The target is a non-specific serine/threonine protein kinase from the grass family, Poaceae, or possibly one domain of it. The site is mostly β-strand, with neighbouring loops and short helical stretches, and mixes aromatic, aliphatic and charged side chains.

Target sequence: MLVDETTEPMALPLSLLEYITNDFSGDREIGRGGFAVVYKGTIGDWAVAVKRLSNAFMDDKEFHREVQCLMRVKHKNVVRFLGYCADRQGSMEAYNGKLVMADVHQRLLCFEYIPKGSLDKYITDAYRGWRTCYKIIKGICEGLQFLHENHIIHLDLKPANILLDDSMAPKITDFGLSRCFDENQSRDITKTILGTMGYLAPEFREGGVITPSADLYSLGVIIIEILTRQKG

Starting design, a 77-residue minibinder: MRKGWRLISERELFIRAGDREYLLLLNEYESRSGRRYFVLWTAEAPVEGRTLTLQAETRDRREAERAAAHVAARLRR

This is the structural model for those sequences.
Amino acid sequence: MLVDETTEPMALPLSLLEYITNDFSGDREIGRGGFAVVYKGTIGDWAVAVKRLSNAFMDDKEFHREVQCLMRVKHKNVVRFLGYCADRQGSMEAYNGKLVMADVHQRLLCFEYIPKGSLDKYITDAYRGWRTCYKIIKGICEGLQFLHENHIIHLDLKPANILLDDSMAPKITDFGLSRCFDENQSRDITKTILGTMGYLAPEFREGGVITPSADLYSLGVIIIEILTRQKG
Amino acid sequence: MRKGWRLISERELFIRAGDREYLLLLNEYESRSGRRYFVLWTAEAPVEGRTLTLQAETRDRREAERAAAHVAARLRR
């Protein structure tokens, strides 16, 4: 079973992902970003999240890099990666009254489903005790430390990308903007600045500088929001 | 055709990049349940003997148009 703690992430057939999401039904949609739509799927009694990526915004190299990073990720405070799908099917499509061959390349990622949703809807909860605040802050810090020790910089850390399980334990998610770097690389510079205003480190926002410090800035903003119970 | 969907409309855009020309094809389909889907395909022109490649599929026309603009900009580079 895909959600067993001992099971390694694996390649998943497209037919399985189609079946468990009822052919990517809109009724199963639980989230949407600029690069992907996330669907709830069901395998027996277990719920999973199936992230379907858009080819317009991601090529094979980017997808393979993300999967390679996710294969190394297993931590109690990071959403568990269960598997991936890279499927290529041929079909015939109508064009100008003629049938033309079409290449349908599907790129999907499958994760554990986290039922309580994201931290951002709990930021302003006046009845949340200090123990819960501490648990959430500690878990995010531990999850981020794990990612950095594994040479992963998140680059889009924000309350919406922190999910809470039934025990209010935090789990970092949404690695679509993350960057893996090797052990000898201390920084990288990108010309494409993506992420969420209010959480972007100045050096990343202004110069595209990618280091673990970019995530630490975002974490600082999140911690302040948790402790003050105020967004922004 | 694709998932048994019925083709409602085709919208063509041809992009010239140097000596090459590309087709961006934004199709509108109706699913078996009556829902509308917008699909962006691309191919190097002329399309005869070439394969359309799926770039985006969405229920939101504006999202499909943004994907088309993004792909067009990438091809023009």
């Amino acid at each position: 079973m895909l959600v067993d703690e001992t099971t390694e992430p694996m390649a998943l057939p497209l037919s399985l992902l189609e079946y468990i999401t009822n052919d990517f039904s809109g009724d199963r949609e639980i989230g949407r970003g600029g690069f992907a739509v996330v669907y709830k799927g069901t395998i027996g009694d277990w719920a999973v999240a199936v992230k379907r990526l858009s080819n317009a915004f991601m090529d094979d190299k980017e997808f393979h890099r993300e999967v390679q990073c996710l294969m190394r990720v297993k931590h109690k405070n990071v959403v568990r990666f269960l598997g991936y799908c890279a499927d290529r099917q041929g079909s015939m499509e109508a064009y100008n009254g003629k049938l033309v061959m079409a290449d349908v390349h599907q790129r999907l990622l499958c994760f554990e489903y986290i039922p309580k949703g994201s931290l951002d809807k709990y930021i302003t909860d006046a009845y949340r005790g200090w123990r819960t605040c501490y648990k959430i802050i500690k878990g995010i810090c531990e999850g981020l430390q794990f990612l950095h020790e594994n040479h992963i910089i998140h680059l889009d850390l924000k309350p919406a990308n922190i999910l809470l399980d039934d025990s209010m334990a935090p789990k970092i998610t949404d690695f679509g903007l993350s960057r893996c770097f090797d052990e000898n690389q201390s920084r990288d510079i990108t010309k494409t600045i993506l992420g969420t205003m209010g959480y972007l480190a100045p050096e990343f926002r202004e110069g595209g500088v990618i280091t673990p410090s970019a995530d630490l800035y975002s974490l600082g903003v999140i911690i302040i929001e948790i402790l003050t119970r105020q967004k922004g | 055709m694709r998932k048994g969907w019925r083709l409602i409309s085709e919208r063509e855009l041809f992009i010239r990049a140097g000596d090459r020309e590309y087709l961006l094809l934004l199709n509108e389909y109706e699913s078996r349940s009556g829902r509308r889907y917008f699909v962006l395909w691309t191919a190097e022109a002329p399309v005869e003997g070439r394969t359309l490649t799926l770039q985006a599929e969405t229920r939101d026309r504006r999202e499909a148009e943004r994907a088309a603009a993004h792909v067009a900009a990438r091809l023009r580079r």

The binder starts with its fourth strand paired to the target's backbone at Met101 and Asp103, its sheet against target Tyr95, and its helix over target Ala56 and Phe57. All structures and binding effects here are computed, not measured in a lab. Each round modifies the baseline, meaning the best design so far.

## Round 1: positions 27 and 63

We begin with p.Asn27Arg/p.Glu63Tyr. Binder Asn27, on the second strand, only grazes target Ala94, while Glu63, on the helix, forms a salt bridge with target Arg32. Predicted affinity improves, and this becomes the baseline.

Arg27 pairs with target Glu93 and hydrogen-bonds to the Ala94 backbone. Tyr63 packs against target Arg32, Ala36, Val37, Ser54 and Phe57, hydrogen-bonding to Ser54 and the Ala36 backbone. A large ring with a polar tip plausibly suits this mixed surface, though either change could supply the gain.

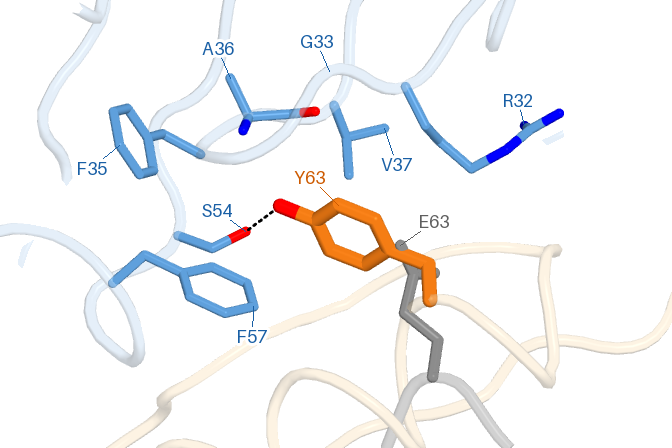
Binder p.Glu63Tyr near target Arg32, Ala36, Val37, Ser54 and Phe57, with the old side chain gray, the new one orange and target residues blue. Each close-up shows one of several predicted models, with close polar atoms joined by dashes; the text goes by what most predictions agree on, which may be fewer bonds.

## Round 2: positions 60 and 67

Next comes p.Asp60Asn/p.Ala67Lys. The binder's loop residue Asp60 makes a salt bridge with target Arg32, and its helical Ala67 rests on target Phe57. What follows for predicted binding is severe impairment.

No reliable pose emerges. Neutralizing Asp60 removes a charge pair, and a long lysine may not fit where alanine sat, so both are suspects.

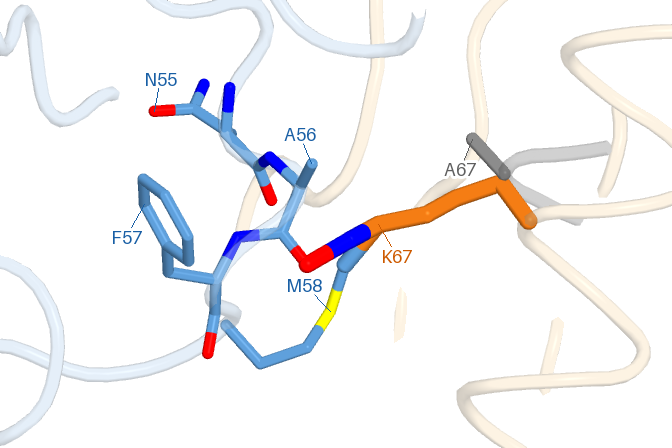
Binder p.Ala67Lys near target Ala56 and Phe57.

## Round 3: positions 52 and 74

In p.Leu52Ala/p.Arg74Glu, the outgoing leucine sits on the fourth strand against target Glu93, Val100 and Ala102. The helical arginine hydrogen-bonds to the target's Ala56 backbone. The model estimates diminished binding.

Ala52 keeps the strand pairing but packs only on target Ala102, and Glu74 finds no lasting partner. Lost hydrophobic coverage and a lost hydrogen-bond donor could both contribute.

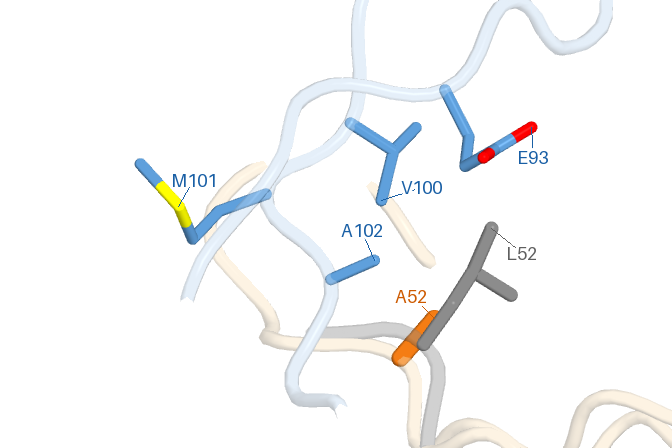
Binder p.Leu52Ala beside target Glu93, Val100, Met101 and Ala102.

## Round 4: positions 12 and 57

Two strand glutamates become amides in p.Glu12Gln/p.Glu57Gln. Binder Glu12 packs on and hydrogen-bonds to target Tyr95, while Glu57 pairs with target Arg52. Under these changes, predicted affinity holds steady, and the baseline stays.

Gln12 keeps the Tyr95 contacts and adds a hydrogen bond to target Asn96. Gln57 merely brushes the target. Either that salt bridge is worth little or the new bond offsets its loss.

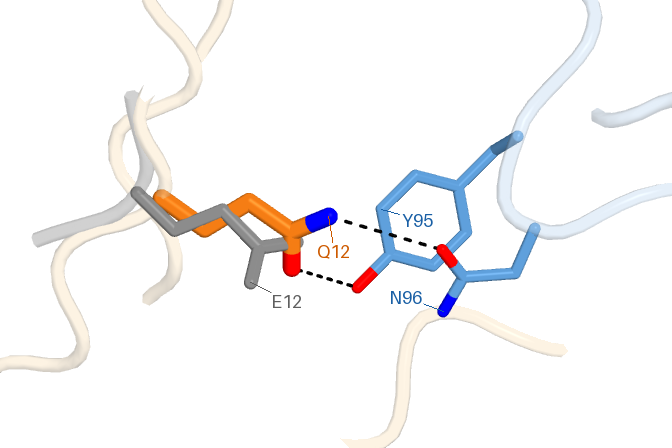
Binder p.Glu12Gln beside target Tyr95 and Asn96.

## Round 5: positions 63 and 70

Take p.Tyr63Glu/p.His70Glu, both on the binder's helix. Tyr63 spans the target patch between Arg32 and Phe57, and His70 leans on target Phe57. The predicted outcome is a loss of affinity.

Glu63 regains the bridge to target Arg32 but none of the ring's packing or hydrogen bonds. Glu70 still touches target Phe57, making position 63 the likelier cause.

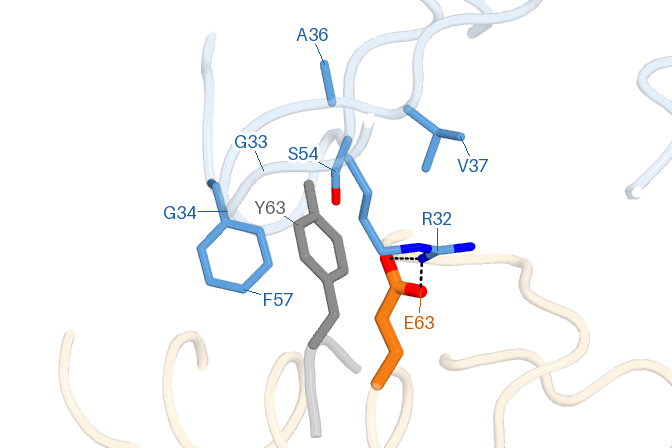
Binder p.Tyr63Glu near target Arg32, Val37, Ser54 and Phe57.

## Round 6: positions 63 and 70

The same binder residues, both touching target Phe57, now undergo p.Tyr63Glu/p.His70Phe. Once this is done, the binder is expected to grip more loosely than the baseline.

The pose shifts, Phe70 covers target Ala56 and Phe57, and Glu63 again offers only its salt bridge. A more hydrophobic ring at 70 apparently cannot make up for the missing tyrosine.

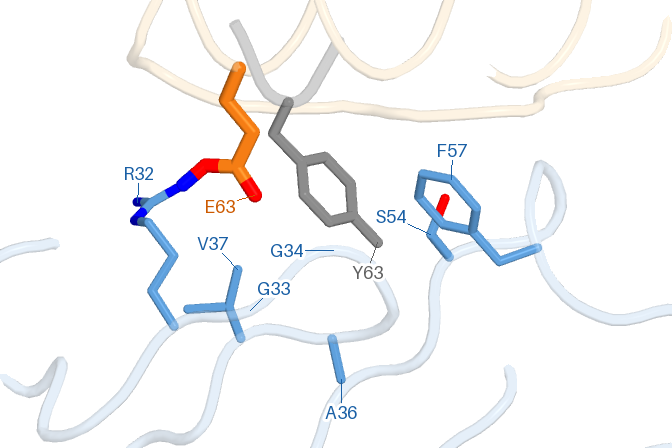
Binder p.Tyr63Glu near target Arg32, Ala36, Ser54 and Phe57.

## Round 7: position 70

Here p.His70Glu stands alone, replacing the binder histidine that lies against target Phe57. Predicted affinity is essentially unchanged, so the baseline remains.

Glutamate keeps that contact, presumably through its methylene groups. This points to Glu63 as the cause of the loss in round 5.

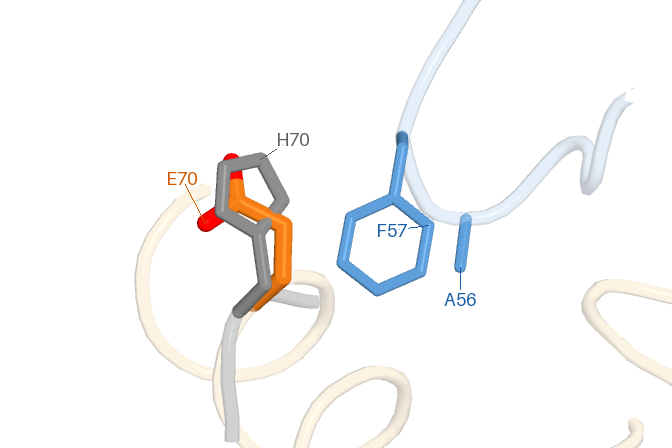
Binder p.His70Glu beside target Ala56 and Phe57.

## Round 8: positions 27 and 41

The binder's sheet receives p.Arg27Lys/p.Trp41His. Arg27 engages target Glu93 and the Ala94 backbone, while Trp41, on the third strand, covers target Glu93, Ala102 and Val104. Modelled binding is impaired.

Lys27 reproduces the arginine's interactions, but His41 reaches only target Glu93. The smaller, more polar ring leaves the two hydrophobic residues, which is the likelier explanation.

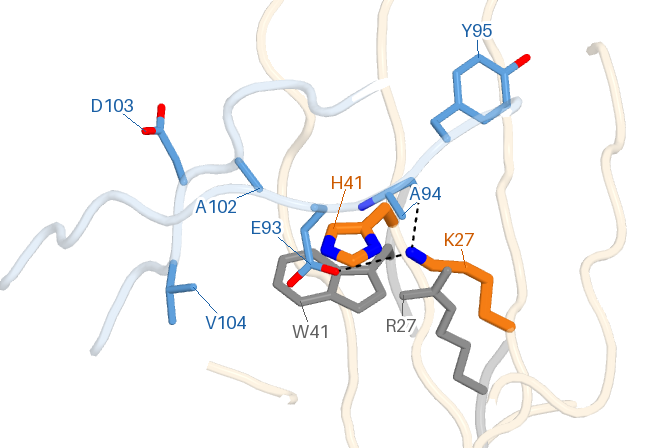
Binder p.Arg27Lys/p.Trp41His near target Glu93, Ala94, Ala102 and Val104.

## Round 9: positions 2 and 59

Two loop arginines are replaced in p.Arg2Ser/p.Arg59Asn. Binder Arg2 has no consistent partner. Arg59 hydrogen-bonds to target Gly26 and Glu29 but sits near the like-charged target Arg32. The model estimates no real change in binding, and the baseline is kept.

Ser2 is also unengaged, and Asn59 just skims target Gly26 and Glu29. Lost hydrogen bonds and relieved repulsion may roughly cancel.

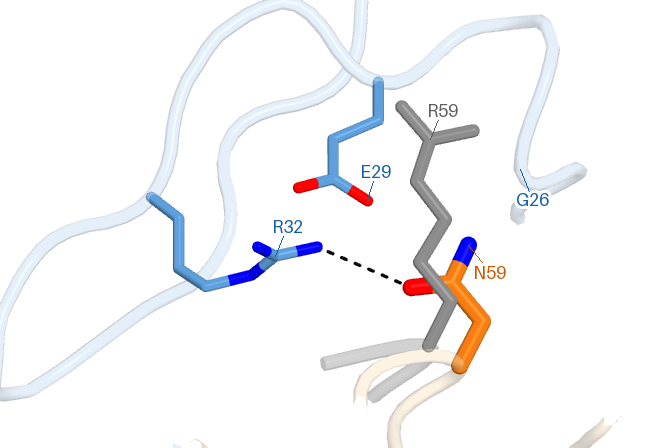
Binder p.Arg59Asn near target Gly26, Glu29 and Arg32.

## Round 10: positions 1 and 56

Now consider p.Met1Leu/p.Ala56Val. Binder Met1 packs on target Val104, and Ala56, on the fourth strand, makes only glancing contact with target Ser54. Predicted affinity drops sharply.

The complex has no trustworthy pose. A branched valine might crowd the strand, but the old contacts do not explain so large an effect.

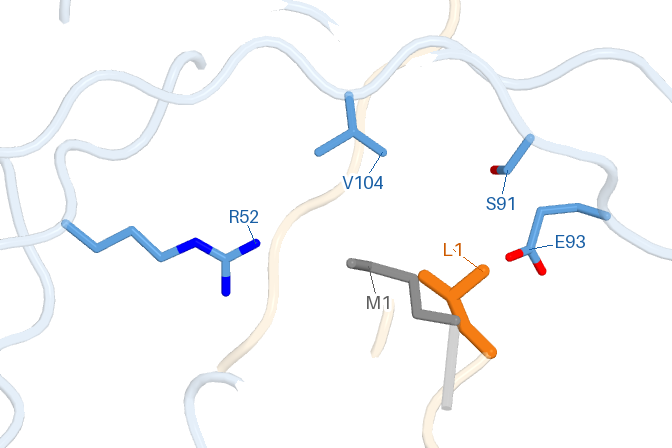
Binder p.Met1Leu near target Glu93 and Val104, with the variant laid onto the earlier design's pose.

## Round 11: positions 1 and 47

This round tests p.Met1Leu/p.Val47Thr. Binder Met1 touches target Val104, and the loop residue Val47 packs on target Tyr95 and Val100. No change in affinity is predicted, and the baseline carries on.

Leu1 lightly touches target Met92 and Ala94, and Thr47 grazes Tyr95, so the original packing seems dispensable. Since Leu1 is tolerated here, Val56 becomes the main suspect for round 10.

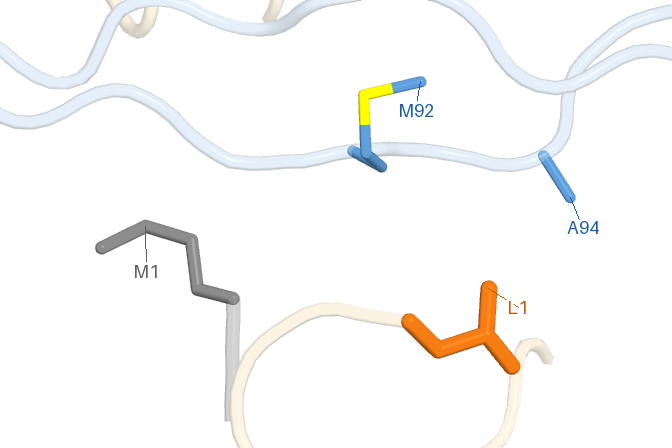
Binder p.Met1Leu near target Met92 and Ala94, with the old binder laid onto the new pose.

## Round 12: positions 25 and 63

Two phenylalanines arrive with p.Leu25Phe/p.Tyr63Phe. Binder Leu25, on the second strand, lies against target Tyr95. Tyr63 both packs and hydrogen-bonds around target Ala36 and Ser54. This binder is expected to hold on less tightly than the baseline.

Phe25 retains the Tyr95 contact. Phe63 packs on target Gly34, Phe35, Ser54 and Phe57 without hydrogen bonds. That suggests the hydroxyl matters, although extra bulk at 25 could also be costly.

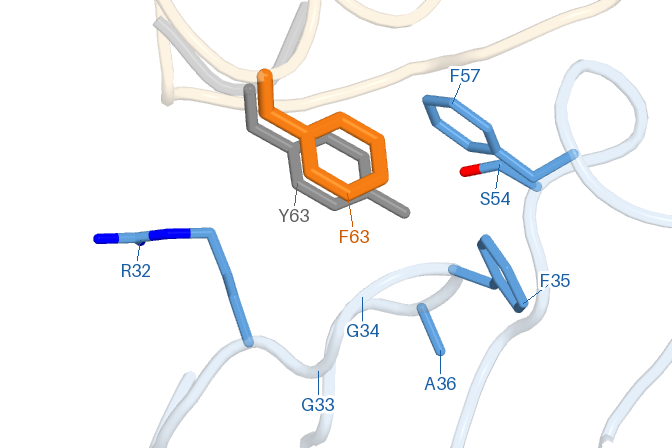
Binder p.Tyr63Phe near target Gly34, Phe35, Ser54 and Phe57.

## Round 13: positions 56 and 57

Neighbours on the fourth strand shrink in p.Ala56Gly/p.Glu57Asp. Binder Ala56 scarcely meets target Ser54, and Glu57 bridges to target Arg52. Predicted affinity is greatly reduced.

No dependable pose is found. Glycine may loosen the strand, and aspartate is both shorter than glutamate and a poor strand former. Round 4 tolerated losing the bridge, so a backbone problem seems plausible.

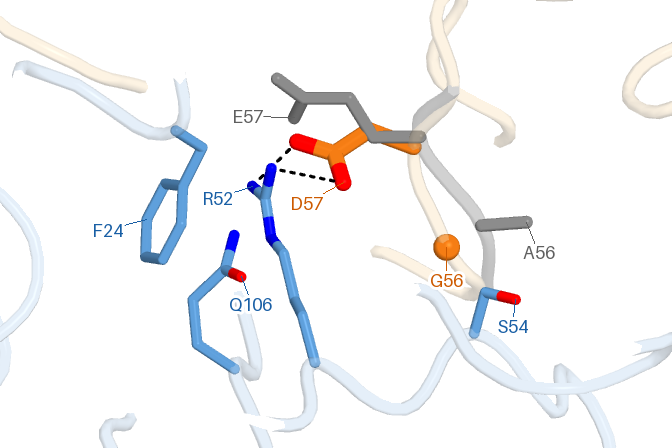
Binder p.Ala56Gly/p.Glu57Asp near target Phe24, Arg52, Ser54 and Gln106.

## Round 14: position 39

The single change p.Val39Gln affects a third-strand binder residue with no stable target contact. The computed result is no net effect on binding, leaving the baseline in place.

Gln39 stays clear of the target too, which probably explains the indifference, despite some reshuffled contacts elsewhere.

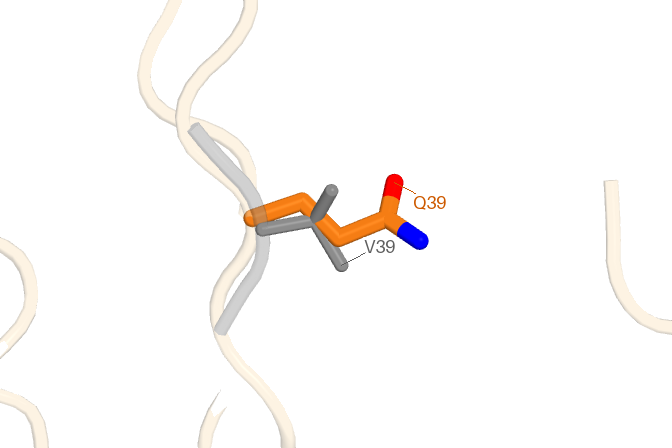
Binder p.Val39Gln, with no target residue close enough to be drawn.

## Round 15: positions 35 and 59

Next is p.Arg35Asn/p.Arg59His. Binder Arg35, on the third strand, packs on target Gly26 and pairs with Asp27. Arg59 bonds to target Gly26 and Glu29, close to Arg32. The model estimates boosted binding, and this is the new baseline.

Asn35 lets go of the target, and His59 packs on target Gly26. Binder Tyr37 and Glu57 gain hydrogen bonds to target Arg52 and Gln106, respectively. Less repulsion from Arg32 may help, but round 9 also removed that charge without benefit. The resettled contacts may therefore matter, and neither change earns sole credit.

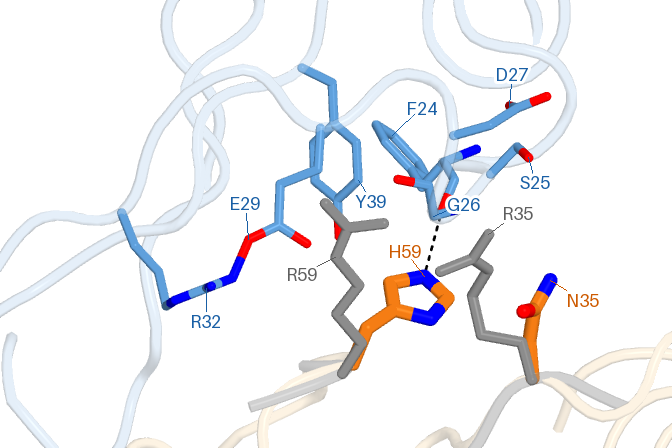
Binder p.Arg35Asn/p.Arg59His near target Gly26, Asp27, Glu29 and Arg32.

## Round 16: position 70

The change p.His70Glu returns on the updated baseline, where the binder's histidine still meets target Phe57. Predicted affinity stays level, and the change is not kept.

Glu70 again preserves the packing, suggesting that this contact needs no ring.

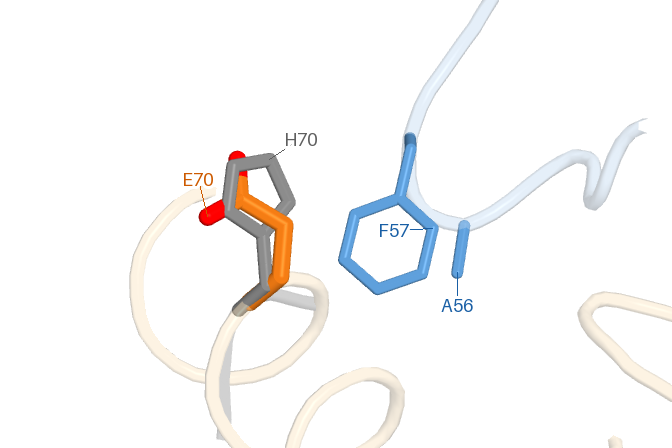
Binder p.His70Glu next to target Ala56 and Phe57.

## Round 17: position 54

With p.Leu54Met we return to the binder's fourth strand. Leu54 packs on target Val104, and its backbone bonds to target Asn55 and Asp103. The prediction is a gain of affinity, making this the baseline.

Met54 keeps those contacts and also reaches target Gln106, probably because it is longer and unbranched. Elsewhere, the binder's Met1 backbone bonds to target Met92 and Glu93, and Tyr29 bonds to target Glu93, while the two hydrogen bonds gained in round 15 disappear.

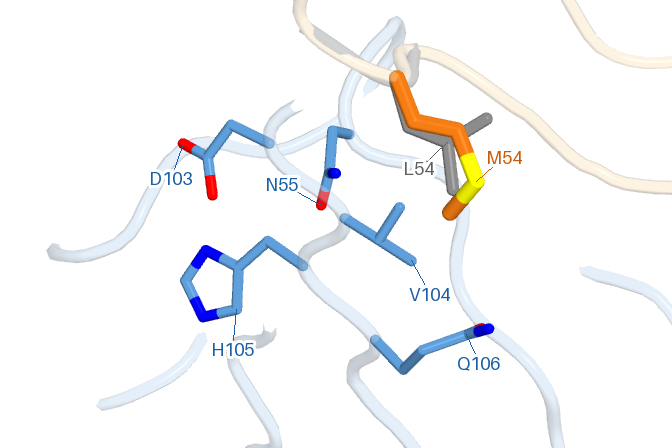
Binder p.Leu54Met beside target Asn55, Asp103, Val104 and Gln106.

## Round 18: position 63

Here p.Tyr63Glu is made by itself. The binder's tyrosine packs on target Val37, Ser54 and Phe57, and hydrogen-bonds to Ser54 and the Phe35 and Ala36 backbones. The resulting grip is predicted to be looser than the baseline's.

Glu63 merely rests against target Arg32. With no accompanying change, this is the clearest evidence for tyrosine here.

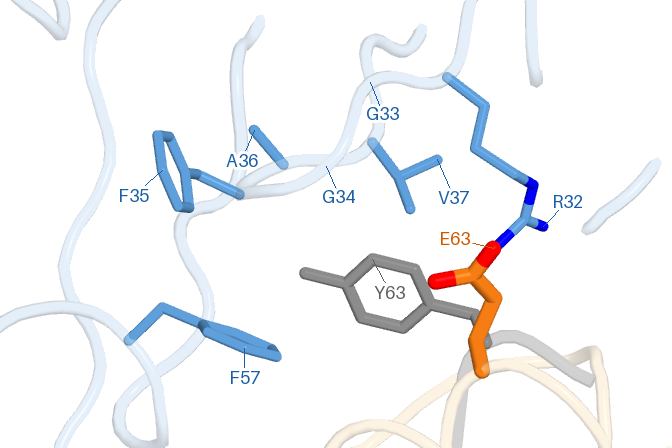
Binder p.Tyr63Glu near target Arg32, Phe35, Ala36, Val37 and Phe57.

## The best design and what the target wants

The best design comes from round 17 and carries p.Asn27Arg/p.Arg35Asn/p.Leu54Met/p.Arg59His/p.Glu63Tyr. It is predicted to bind far better than the start, with a confidently modelled interface.

Final sequence: MRKGWRLISERELFIRAGDREYLLLLREYESRSGNRYFVLWTAEAPVEGRTLTMQAETHDRRYAERAAAHVAARLRR

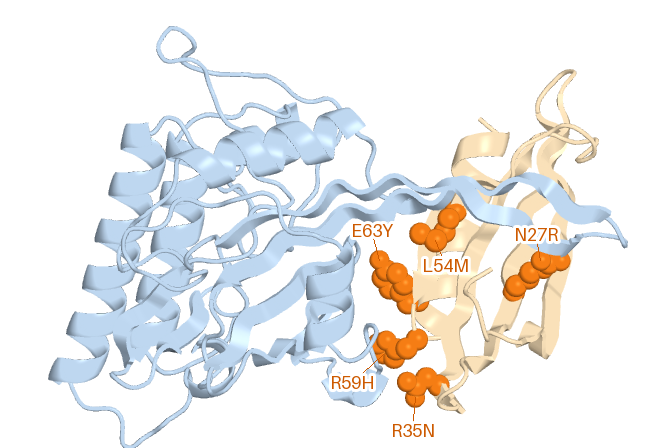
The whole final complex, with the target pale blue, the binder pale orange and side chains that differ from the start as orange spheres.

The predictions favor a binder whose residues 52, 54 and 55 pair with the target's backbone at Met101, Asp103, Asn55 and Ala56. The best-supported side chains are tyrosine at 63, offering both packing and hydrogen bonds around target Ser54, and methionine at 54, reaching target Val104 and Gln106.

Paired changes give softer support for large hydrophobic side chains at binder positions 41 and 52, over target Ala102, and for a positive charge at 27, facing target Glu93. They also favor an acid at 60 beside target Arg32, alanine at 56 and 67, and Asn35 together with His59. Binder positions 1, 2, 12, 39, 47 and 70 appear more forgiving.

The predictions argue against glutamate at 63, even when it forms a salt bridge, and more tentatively against phenylalanine there or smaller residues at 41 and 52. Be most wary of the combinations that left no credible complex: Asn60 with Lys67, and the pairs that put valine or glycine at binder position 56.